A solvent-exposed phenylalanine sat at the center of this site on the bacterial cold-shock protein, flanked by other aromatic side chains and a charged rim. The binder, a 90-residue miniprotein, lay across it with helices 3 and 4.

Target sequence: MSGRSRQSQRRTGVVKFFNLTRGYGFIRPDGEGPDVFVHITAVNRAGMAALETGMRLSFILEPAPGGRGVQAGELQLLDGTEAERS

Starting binder: SPEEEELEKLSKEVQKLLKKFNKDSLKKAVKLIRDYSKKYLDEDDYEWLQYILDLVDESIDDEDDAEQIKEEIKAVFDMFRSILEKEQQQ

Predicted complex (target, then binder):
């Protein structure tokens, strides 16, 4: 957490798919609710080149570019990345 | 509500189009979701969904993997239904 008092809004989920050519994908949240759009710029800001189906992430909802809708931001890779490094 | 009947018809038609697995049917599925979202969603939610549908359209035009595009359309359709449910609860 960045230390801000409002950081309790973090959610977790699993990458449903990531289209690297178009630079976007969707995260299925662990709870109820719709899948969450994620753009490759948020992936790169988190230090990753891409996402893969099945990765587990924590994230927040942030405004999408243009001020319409929300998307996943402040991504943090959880326990799913260990398989990728082998 | 009258929206529930139209959504059921839309869901069935989208599934029918996705089974065909060709560029024309995938484009028609995107157009159906776009048209219904324009009819039912508030303007801001419609504009957001339209932006995402444009990304799917680009995948279809570039002839990306049809199985992947099918999953993209399903995800956007599920997002549409969830947004509509939230709006109707307000």
């Amino acid at each position: 957490m960045s230390g801000r008092s409002r950081q309790s809004q973090r959610r977790t989920g699993v990458v449903k798919f990531f289209n690297l050519t178009r630079g976007y994908g969707f995260i299925r949240p662990d709870g109820e609710g719709p899948d969450v759009f994620v753009h490759i710029t948020a992936v790169n800001r988190a230090g990753m080149a891409a996402l893969e189906t099945g990765m587990r992430l924590s994230f927040i909802l942030e405004p999408a570019p243009g001020g319409r809708g929300v998307q996943a931001g402040e991504l943090q890779l959880l326990d799913g990345t260990e398989a990728e490094r082998s | 509500s009258p929206e529930e009947e139209e959504l059921e018809k839309l869901s069935k038609e989208v599934q029918k189009l996705l089974k065909k697995f060709n560029k024309d049917s995938l484009k028609k599925a995107v157009k159906l979701i776009r048209d219904y979202s324009k009819k039912y969603l508030d303007e801001d939610d419609y504009e957001w969904l339209q932006y995402i549908l444009d990304l799917v359209d680009e995948s279809i035009d570039d002839e990306d993997d049809a199985e992947q595009i099918k999953e993209e359309i399903k995800a956007v359709f599920d997002m549409f239904r969830s947004i509509l449910e939230k709006e109707q609860q307000q």

Every structure here, and every gain, loss or tie in binding, was computed rather than measured. Each mutant was built on and compared with the template, the best design up to that point.

### Mutant 1: position 75

The mutation was alanine 75 to glutamine, on helix 4, where alanine touched target Lys16 and the central Phe26. With glutamine introduced, the predicted verdict for binding was impairment. Glutamine kept Phe26 and hydrogen-bonded to target Asp35, but left Lys16, and binder Trp48, Ile52 and Ser82 also lost contacts. The longer side chain may have nudged the helices off their seat.

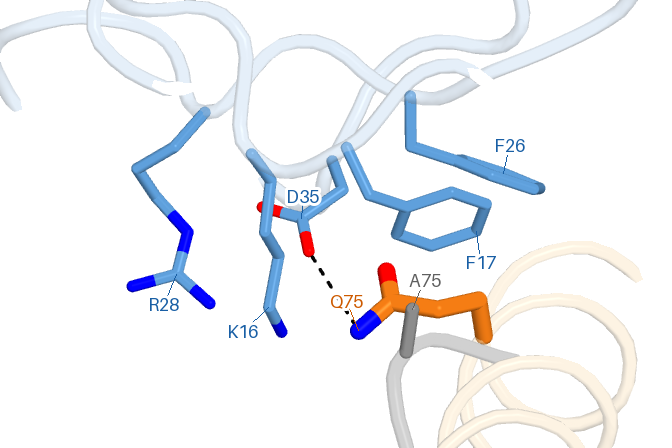
Alanine 75 (gray) to glutamine (orange), with target Lys16, Phe17, Phe26, Arg28 and Asp35 in blue. Dashes in these pictures mark polar contacts in a single prediction; some don't hold up in repeat predictions, and the text doesn't count them.

### Mutant 2: positions 45 and 75

This paired aspartate 45 to asparagine, which had no steady target contact, with alanine 75 to threonine, beside target Lys16 and Phe26. After these mutations, the binder was predicted to bind tighter, and it became the template. Threonine hydrogen-bonded to Lys16 and leaned on target Phe17 and Phe26, while Asn45 stayed clear. A compact hydroxyl side chain plausibly suited this mixed polar and aromatic spot, though its effect was not isolated.

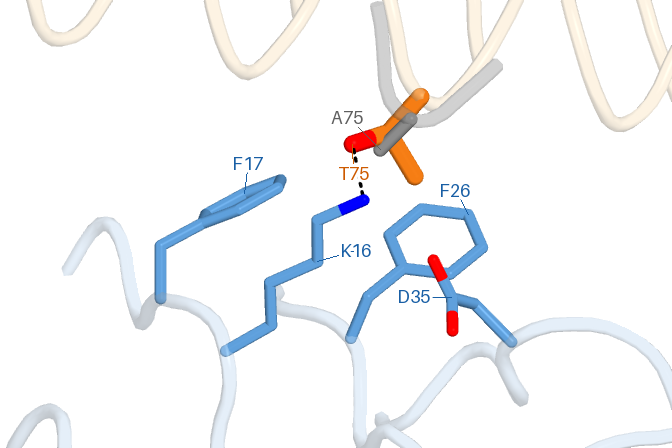
Alanine 75 to threonine, with target Lys16, Phe17, Phe26 and Asp35.

### Mutant 3: positions 51, 58 and 62

Helix 3 received tyrosine 51 to leucine, glutamate 58 to glutamine and aspartate 62 to proline. The tyrosine had rested on target Phe37, and both acids had formed salt bridges with target Arg22. Following these changes, modelled binding was reduced. Leu51 and Pro62 made no steady contact, and Gln58 offered Arg22 only a backbone hydrogen bond. Lost aromatic packing, lost charge pairing or helix strain from proline could each have contributed.

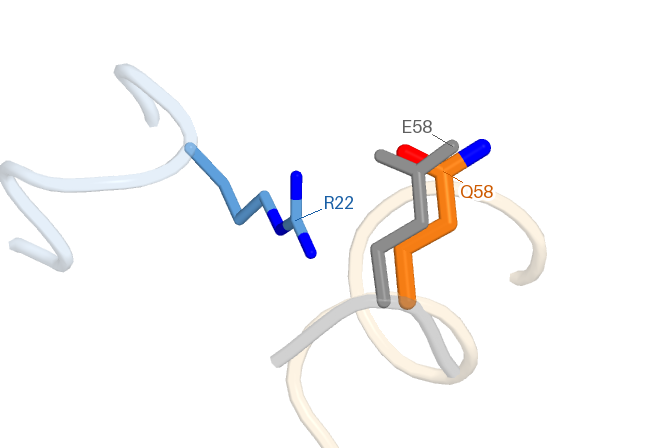
Glutamate 58 to glutamine, with target Arg22.

### Mutant 4: position 56

Valine 56 to isoleucine enlarged a helix 3 residue that only grazed target Tyr24. The computed estimate was that it weakened binding. Isoleucine still only grazed the ring, and binder Glu58 stopped packing against target Arg22, so the extra carbon perhaps disturbed the fit for no gain.

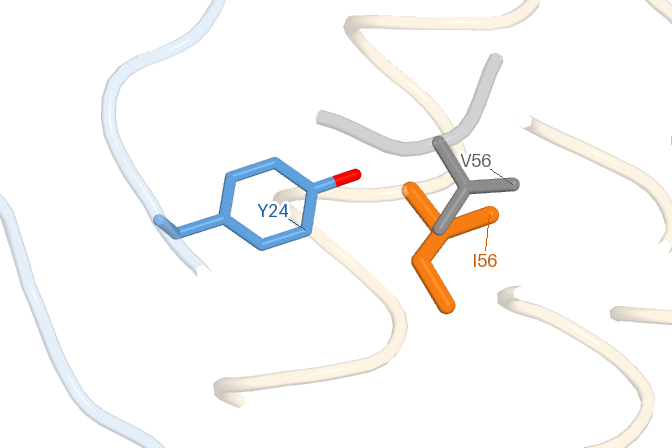
Valine 56 to isoleucine, with target Tyr24.

### Mutant 5: positions 44 and 59

Next came aspartate 44 to glutamate and serine 59 to aspartate, both on helix 3. Asp44 had brushed target Arg68, and Ser59 had hydrogen-bonded to target Asn19. With both introduced, the prediction was impaired binding. Asp59 kept that bond and reached target Arg22, Glu44 remained peripheral, and binder Glu47 paired with Arg68. Binder Glu72 lost its packing against target Tyr24, but the contacts did not clearly explain the decline.

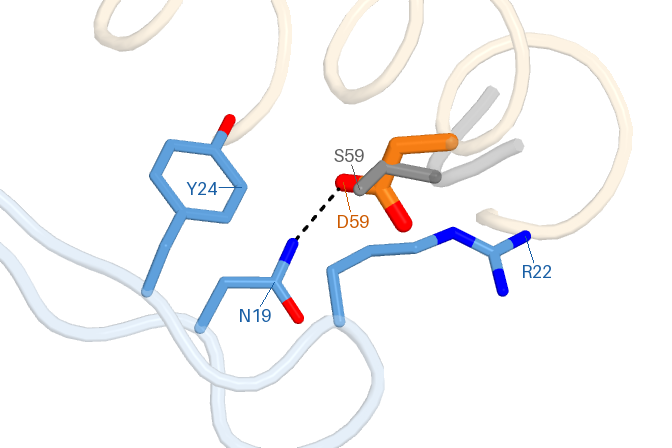
Serine 59 to aspartate, with target Asn19, Arg22 and Tyr24.

### Mutant 6: positions 58, 59 and 72

This combined glutamate 58 to tyrosine, serine 59 to alanine and glutamate 72 to leucine. Glu58 had paired with target Arg22 and Ser59 with target Asn19, while Glu72, on helix 4, touched target Phe17 and hydrogen-bonded to Asn19 and Tyr24. Afterward, the binder was expected to bind far more loosely. It could not be placed reliably on the target, so its contacts were unknown. Removing so many polar anchors together was a plausible cause.

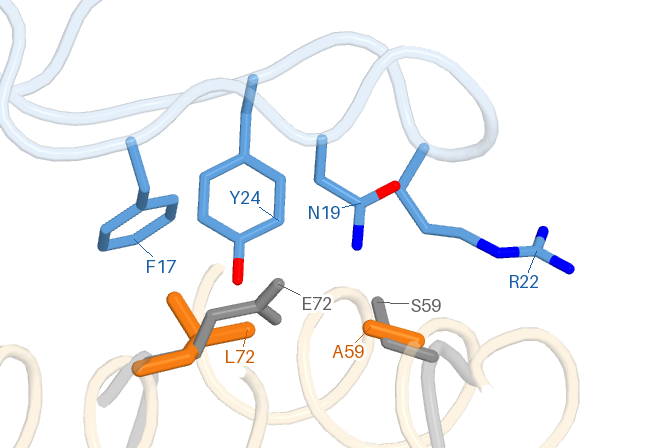
Glutamate 72 to leucine and serine 59 to alanine, overlaid on the template's pose, with target Phe17, Asn19, Arg22 and Tyr24.

### Mutant 7: positions 62, 71 and 72

The mutations were aspartate 62 to glutamine, glutamate 71 to aspartate and glutamate 72 to tyrosine. On the target, Asp62 had held Arg22, Glu71 had touched Phe17, and Glu72 had engaged Phe17, Asn19 and Tyr24. Following these swaps, computed binding was greatly reduced. Gln62 lost the salt bridge, Asp71 scarcely reached Phe17, and Tyr72 lost the hydrogen bond to Tyr24. Binder Trp48 also left target Phe37. Crowding at 72 and the missing charge at 62 were both suspects.

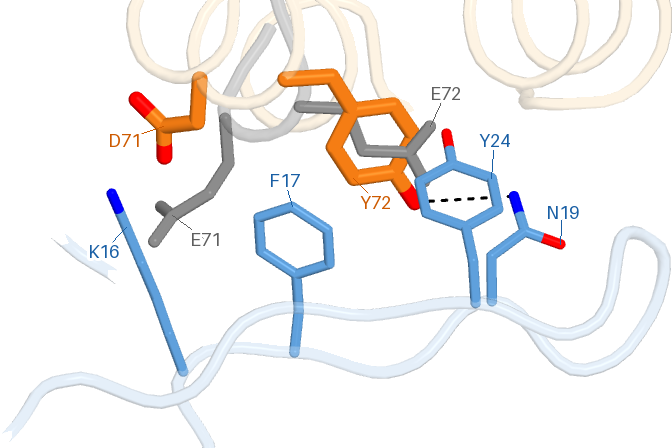
Glutamate 72 to tyrosine and glutamate 71 to aspartate, with target Lys16, Phe17, Asn19 and Tyr24.

### Mutant 8: positions 69 and 71

Isoleucine 69 to histidine, off the contact surface, accompanied glutamate 71 to glutamine, against target Phe17. The prediction was that they left binding about unchanged, so the template stayed. His69 made no steady contact, while Gln71 kept Phe17 and hydrogen-bonded to the backbone of target Lys16. New contacts with target Thr21 and Tyr24 appeared elsewhere. Exposed hydrogen bonds often merely replace bonds to water, which may explain the tie.

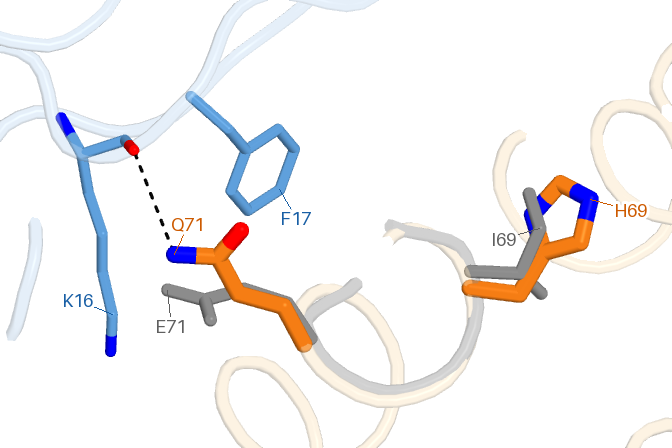
Glutamate 71 to glutamine and isoleucine 69 to histidine, with target Lys16 and Phe17.

### Mutant 9: positions 34, 56 and 79

This carried arginine 34 to lysine, off the interface on helix 2, valine 56 to isoleucine, near target Tyr24, and methionine 79 to isoleucine, on helix 4 against target Phe26. With these in place, the modelled verdict for binding was severe impairment. Ile79 touched Phe26 and target Asp35, but binder Trp48 left target Ala64 and Glu58 again lost packing against target Arg22. Ile56 had already hurt alone, and the stiffer, branched side chain at 79 may have added to that.

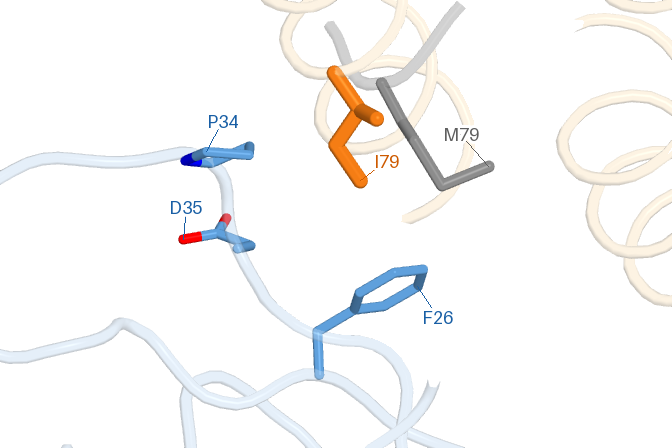
Methionine 79 to isoleucine, with target Phe26, Pro34 and Asp35.

### Mutant 10: positions 71 and 79

Glutamate 71 to aspartate and methionine 79 to glutamine altered residues lying on target Phe17 and Phe26, respectively. After both, the binder was predicted to bind about as before, and neither was kept. Gln79 stayed on Phe26 and hydrogen-bonded to the backbone of target Asp35, while Asp71 and binder Trp48 lost packing. Unbranched glutamine probably made a passable substitute for methionine.

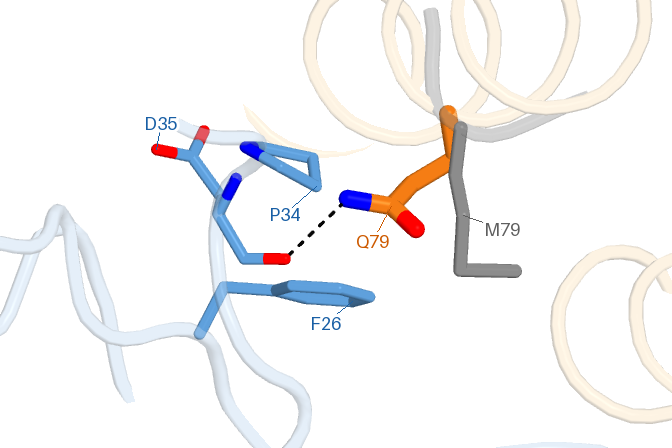
Methionine 79 to glutamine, with target Phe26, Pro34 and Asp35.

### Mutant 11: positions 40, 71 and 72

The set was tyrosine 40 to leucine, glutamate 71 to lysine and glutamate 72 to alanine. Tyr40, on helix 2, had no steady target contact. Both glutamates touched target Phe17, and Glu72 also bonded to target Asn19 and Tyr24. Following these mutations, predicted binding was enhanced, and all three entered the template.

Leu40 stayed clear, Lys71 lay along target Lys16 and Phe17, and Ala72 kept only Phe17. Binder Val56 and Ser59 now engaged Tyr24, and Gln68 met Phe17 as Thr75 left it. A small residue at 72 may have let its neighbors settle closer. That would fit the poor leucine and tyrosine mutants, although position 72 was never changed alone.

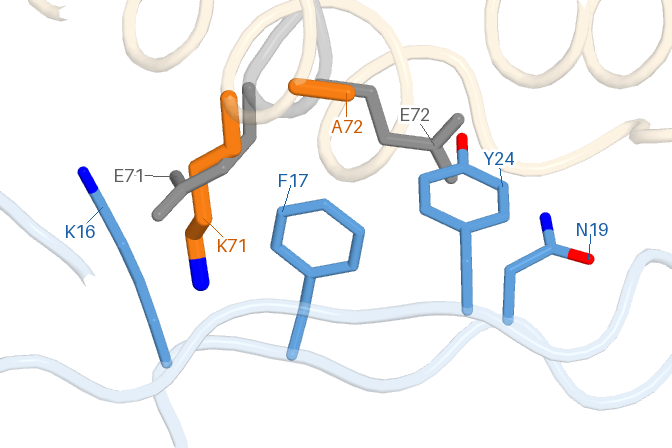
Glutamate 72 to alanine and glutamate 71 to lysine, with target Lys16, Phe17, Asn19 and Tyr24.

### Mutant 12: positions 68 and 75

Helix 4 received glutamine 68 to tryptophan and threonine 75 to histidine. Gln68 had hydrogen-bonded to target Asn19 and the Phe18 backbone, and Thr75 to target Lys16. The computed estimate was that the pair weakened binding sharply. Those bonds vanished, as did the salt bridge from binder Glu58 to target Arg22, although Trp68 made broad contact and His75 bonded to target Asp35. The larger rings probably fitted poorly, but their effects could not be separated.

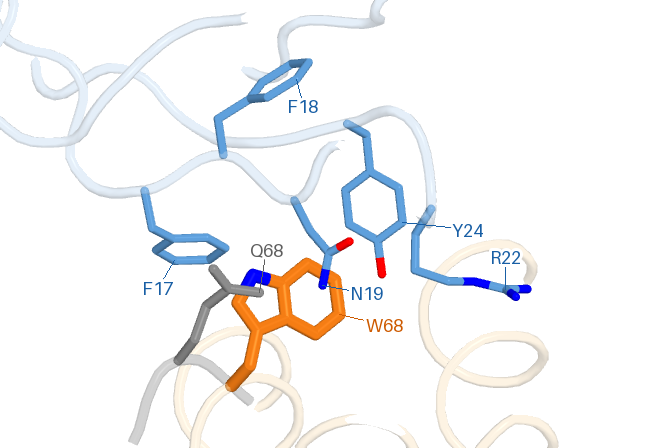
Glutamine 68 to tryptophan, with target Phe17, Phe18, Asn19, Arg22 and Tyr24.

### Mutant 13: positions 47, 71 and 76

This joined glutamate 47 to lysine, lysine 71 to glutamate and valine 76 to threonine. On the target, Glu47 had paired with Arg68, Lys71 had touched Lys16 and Phe17, and Val76 had rested on Phe26. With these introduced, the predicted verdict for binding was impairment. Glu71 gained a salt bridge to Lys16, but Lys47 lost Arg68 and Thr76 only skimmed Phe26. The charge reversal at 47 and a hydroxyl facing the ring likely outweighed the new pair.

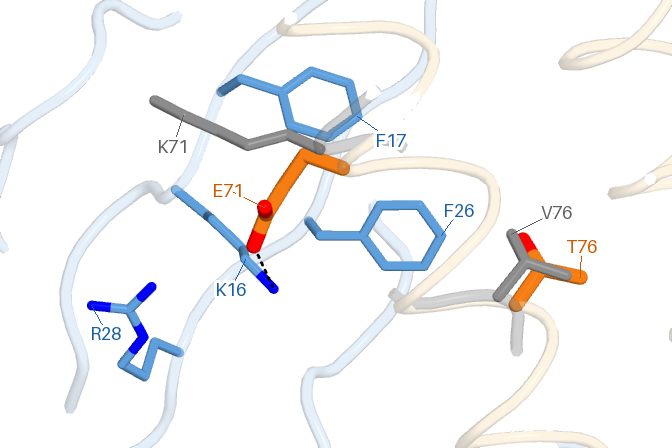
Lysine 71 to glutamate and valine 76 to threonine, with target Lys16, Phe17, Phe26 and Arg28.

### Mutant 14: position 75

Threonine 75 to serine removed a methyl from a residue that bonded to target Lys16 and touched Phe26 and Asp35. After this mutation, the binder was expected to bind tighter, and it became the template. Serine kept those contacts and added a hydrogen bond to Asp35, although binder Asp44 lost a salt bridge to target Arg68 and Gln68 its bond to target Phe18. The less hindered hydroxyl presumably bridged the two charged neighbors more easily.

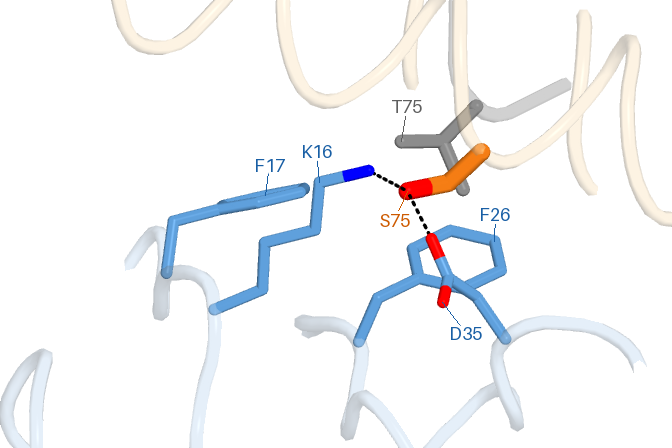
Threonine 75 to serine, with target Lys16, Phe17, Phe26 and Asp35.

### Mutant 15: position 44

Aspartate 44 to glycine removed a side chain early in helix 3 that only brushed target Arg68. Following this, modelled binding was greatly reduced, and no reliable placement emerged. So faint a contact did not explain the drop. Glycine may have loosened the helix that presents binder Trp48.

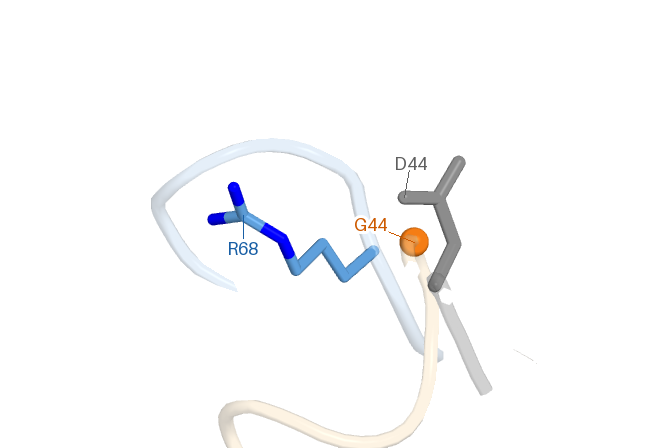
Aspartate 44 to glycine, overlaid on the template's pose, with target Arg68.

### Mutant 16: positions 58 and 71

The mutations were glutamate 58 to lysine, at a salt bridge with target Arg22, and lysine 71 to isoleucine, against target Lys16 and Phe17. The prediction was that they weakened binding. Ile71 kept the same neighbors, but Lys58 put a positive charge beside Arg22, and binder Val56 and Ser59 lost target Tyr24. Repulsion seemed the likelier cause.

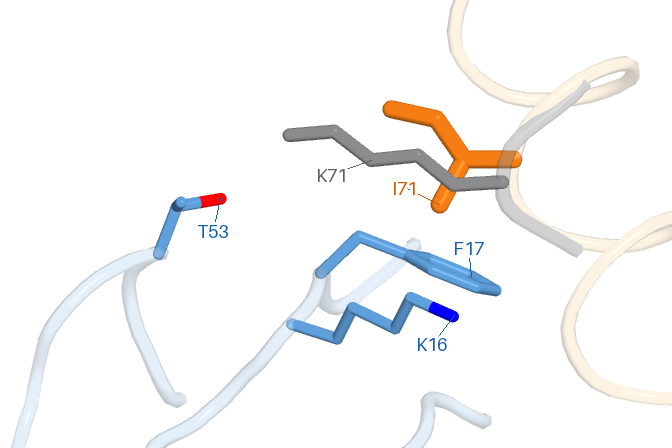
Lysine 71 to isoleucine, with target Lys16, Phe17 and Thr53.

### The resulting design

Mutant 14 was best overall, with a confidently modelled interface and far better predicted binding than the start. It carried Leu40, Asn45, Lys71, Ala72 and Ser75.

Final binder: SPEEEELEKLSKEVQKLLKKFNKDSLKKAVKLIRDYSKKLLDEDNYEWLQYILDLVDESIDDEDDAEQIKKAIKSVFDMFRSILEKEQQQ

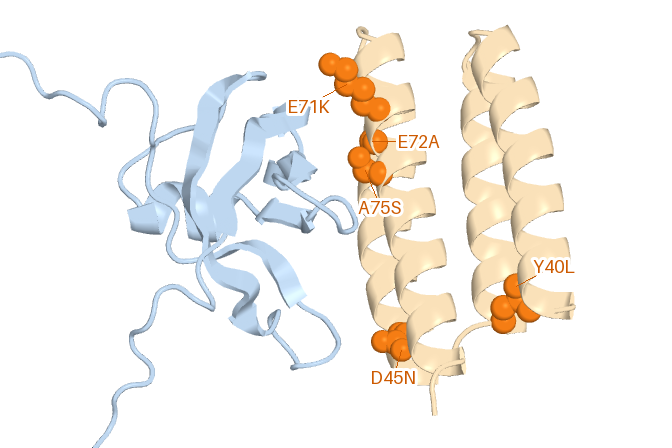
The final complex, with the target pale blue, the binder pale orange and side chains that differ from the start as orange spheres.

The predictions favored a hydrophobic cover for the target's aromatic face. Binder Trp48, Tyr51, Ile52 and Leu55 surrounded target Phe37, binder Leu55 and Val56 met target Tyr24, and binder Ile52, Val76 and Met79 met target Phe26. Small side chains did best at 72 and 75: alanine against target Phe17, and serine linking target Lys16 and Asp35. At the rim, the favored designs kept acids at 58 and 62 for target Arg22 and at 44 and 47 near target Arg68, with Ser59 and Gln68 hydrogen-bonding to target Tyr24 and Asn19. Position 71 looked comparatively tolerant.

Single mutations argued against glutamine at 75, isoleucine at 56 and glycine at 44. Combined mutations suggested, less firmly, avoiding bulky hydrophobic residues at 68 and 72, a ring at 75, polarity at 76, branching at 79 and positive charges facing either target arginine.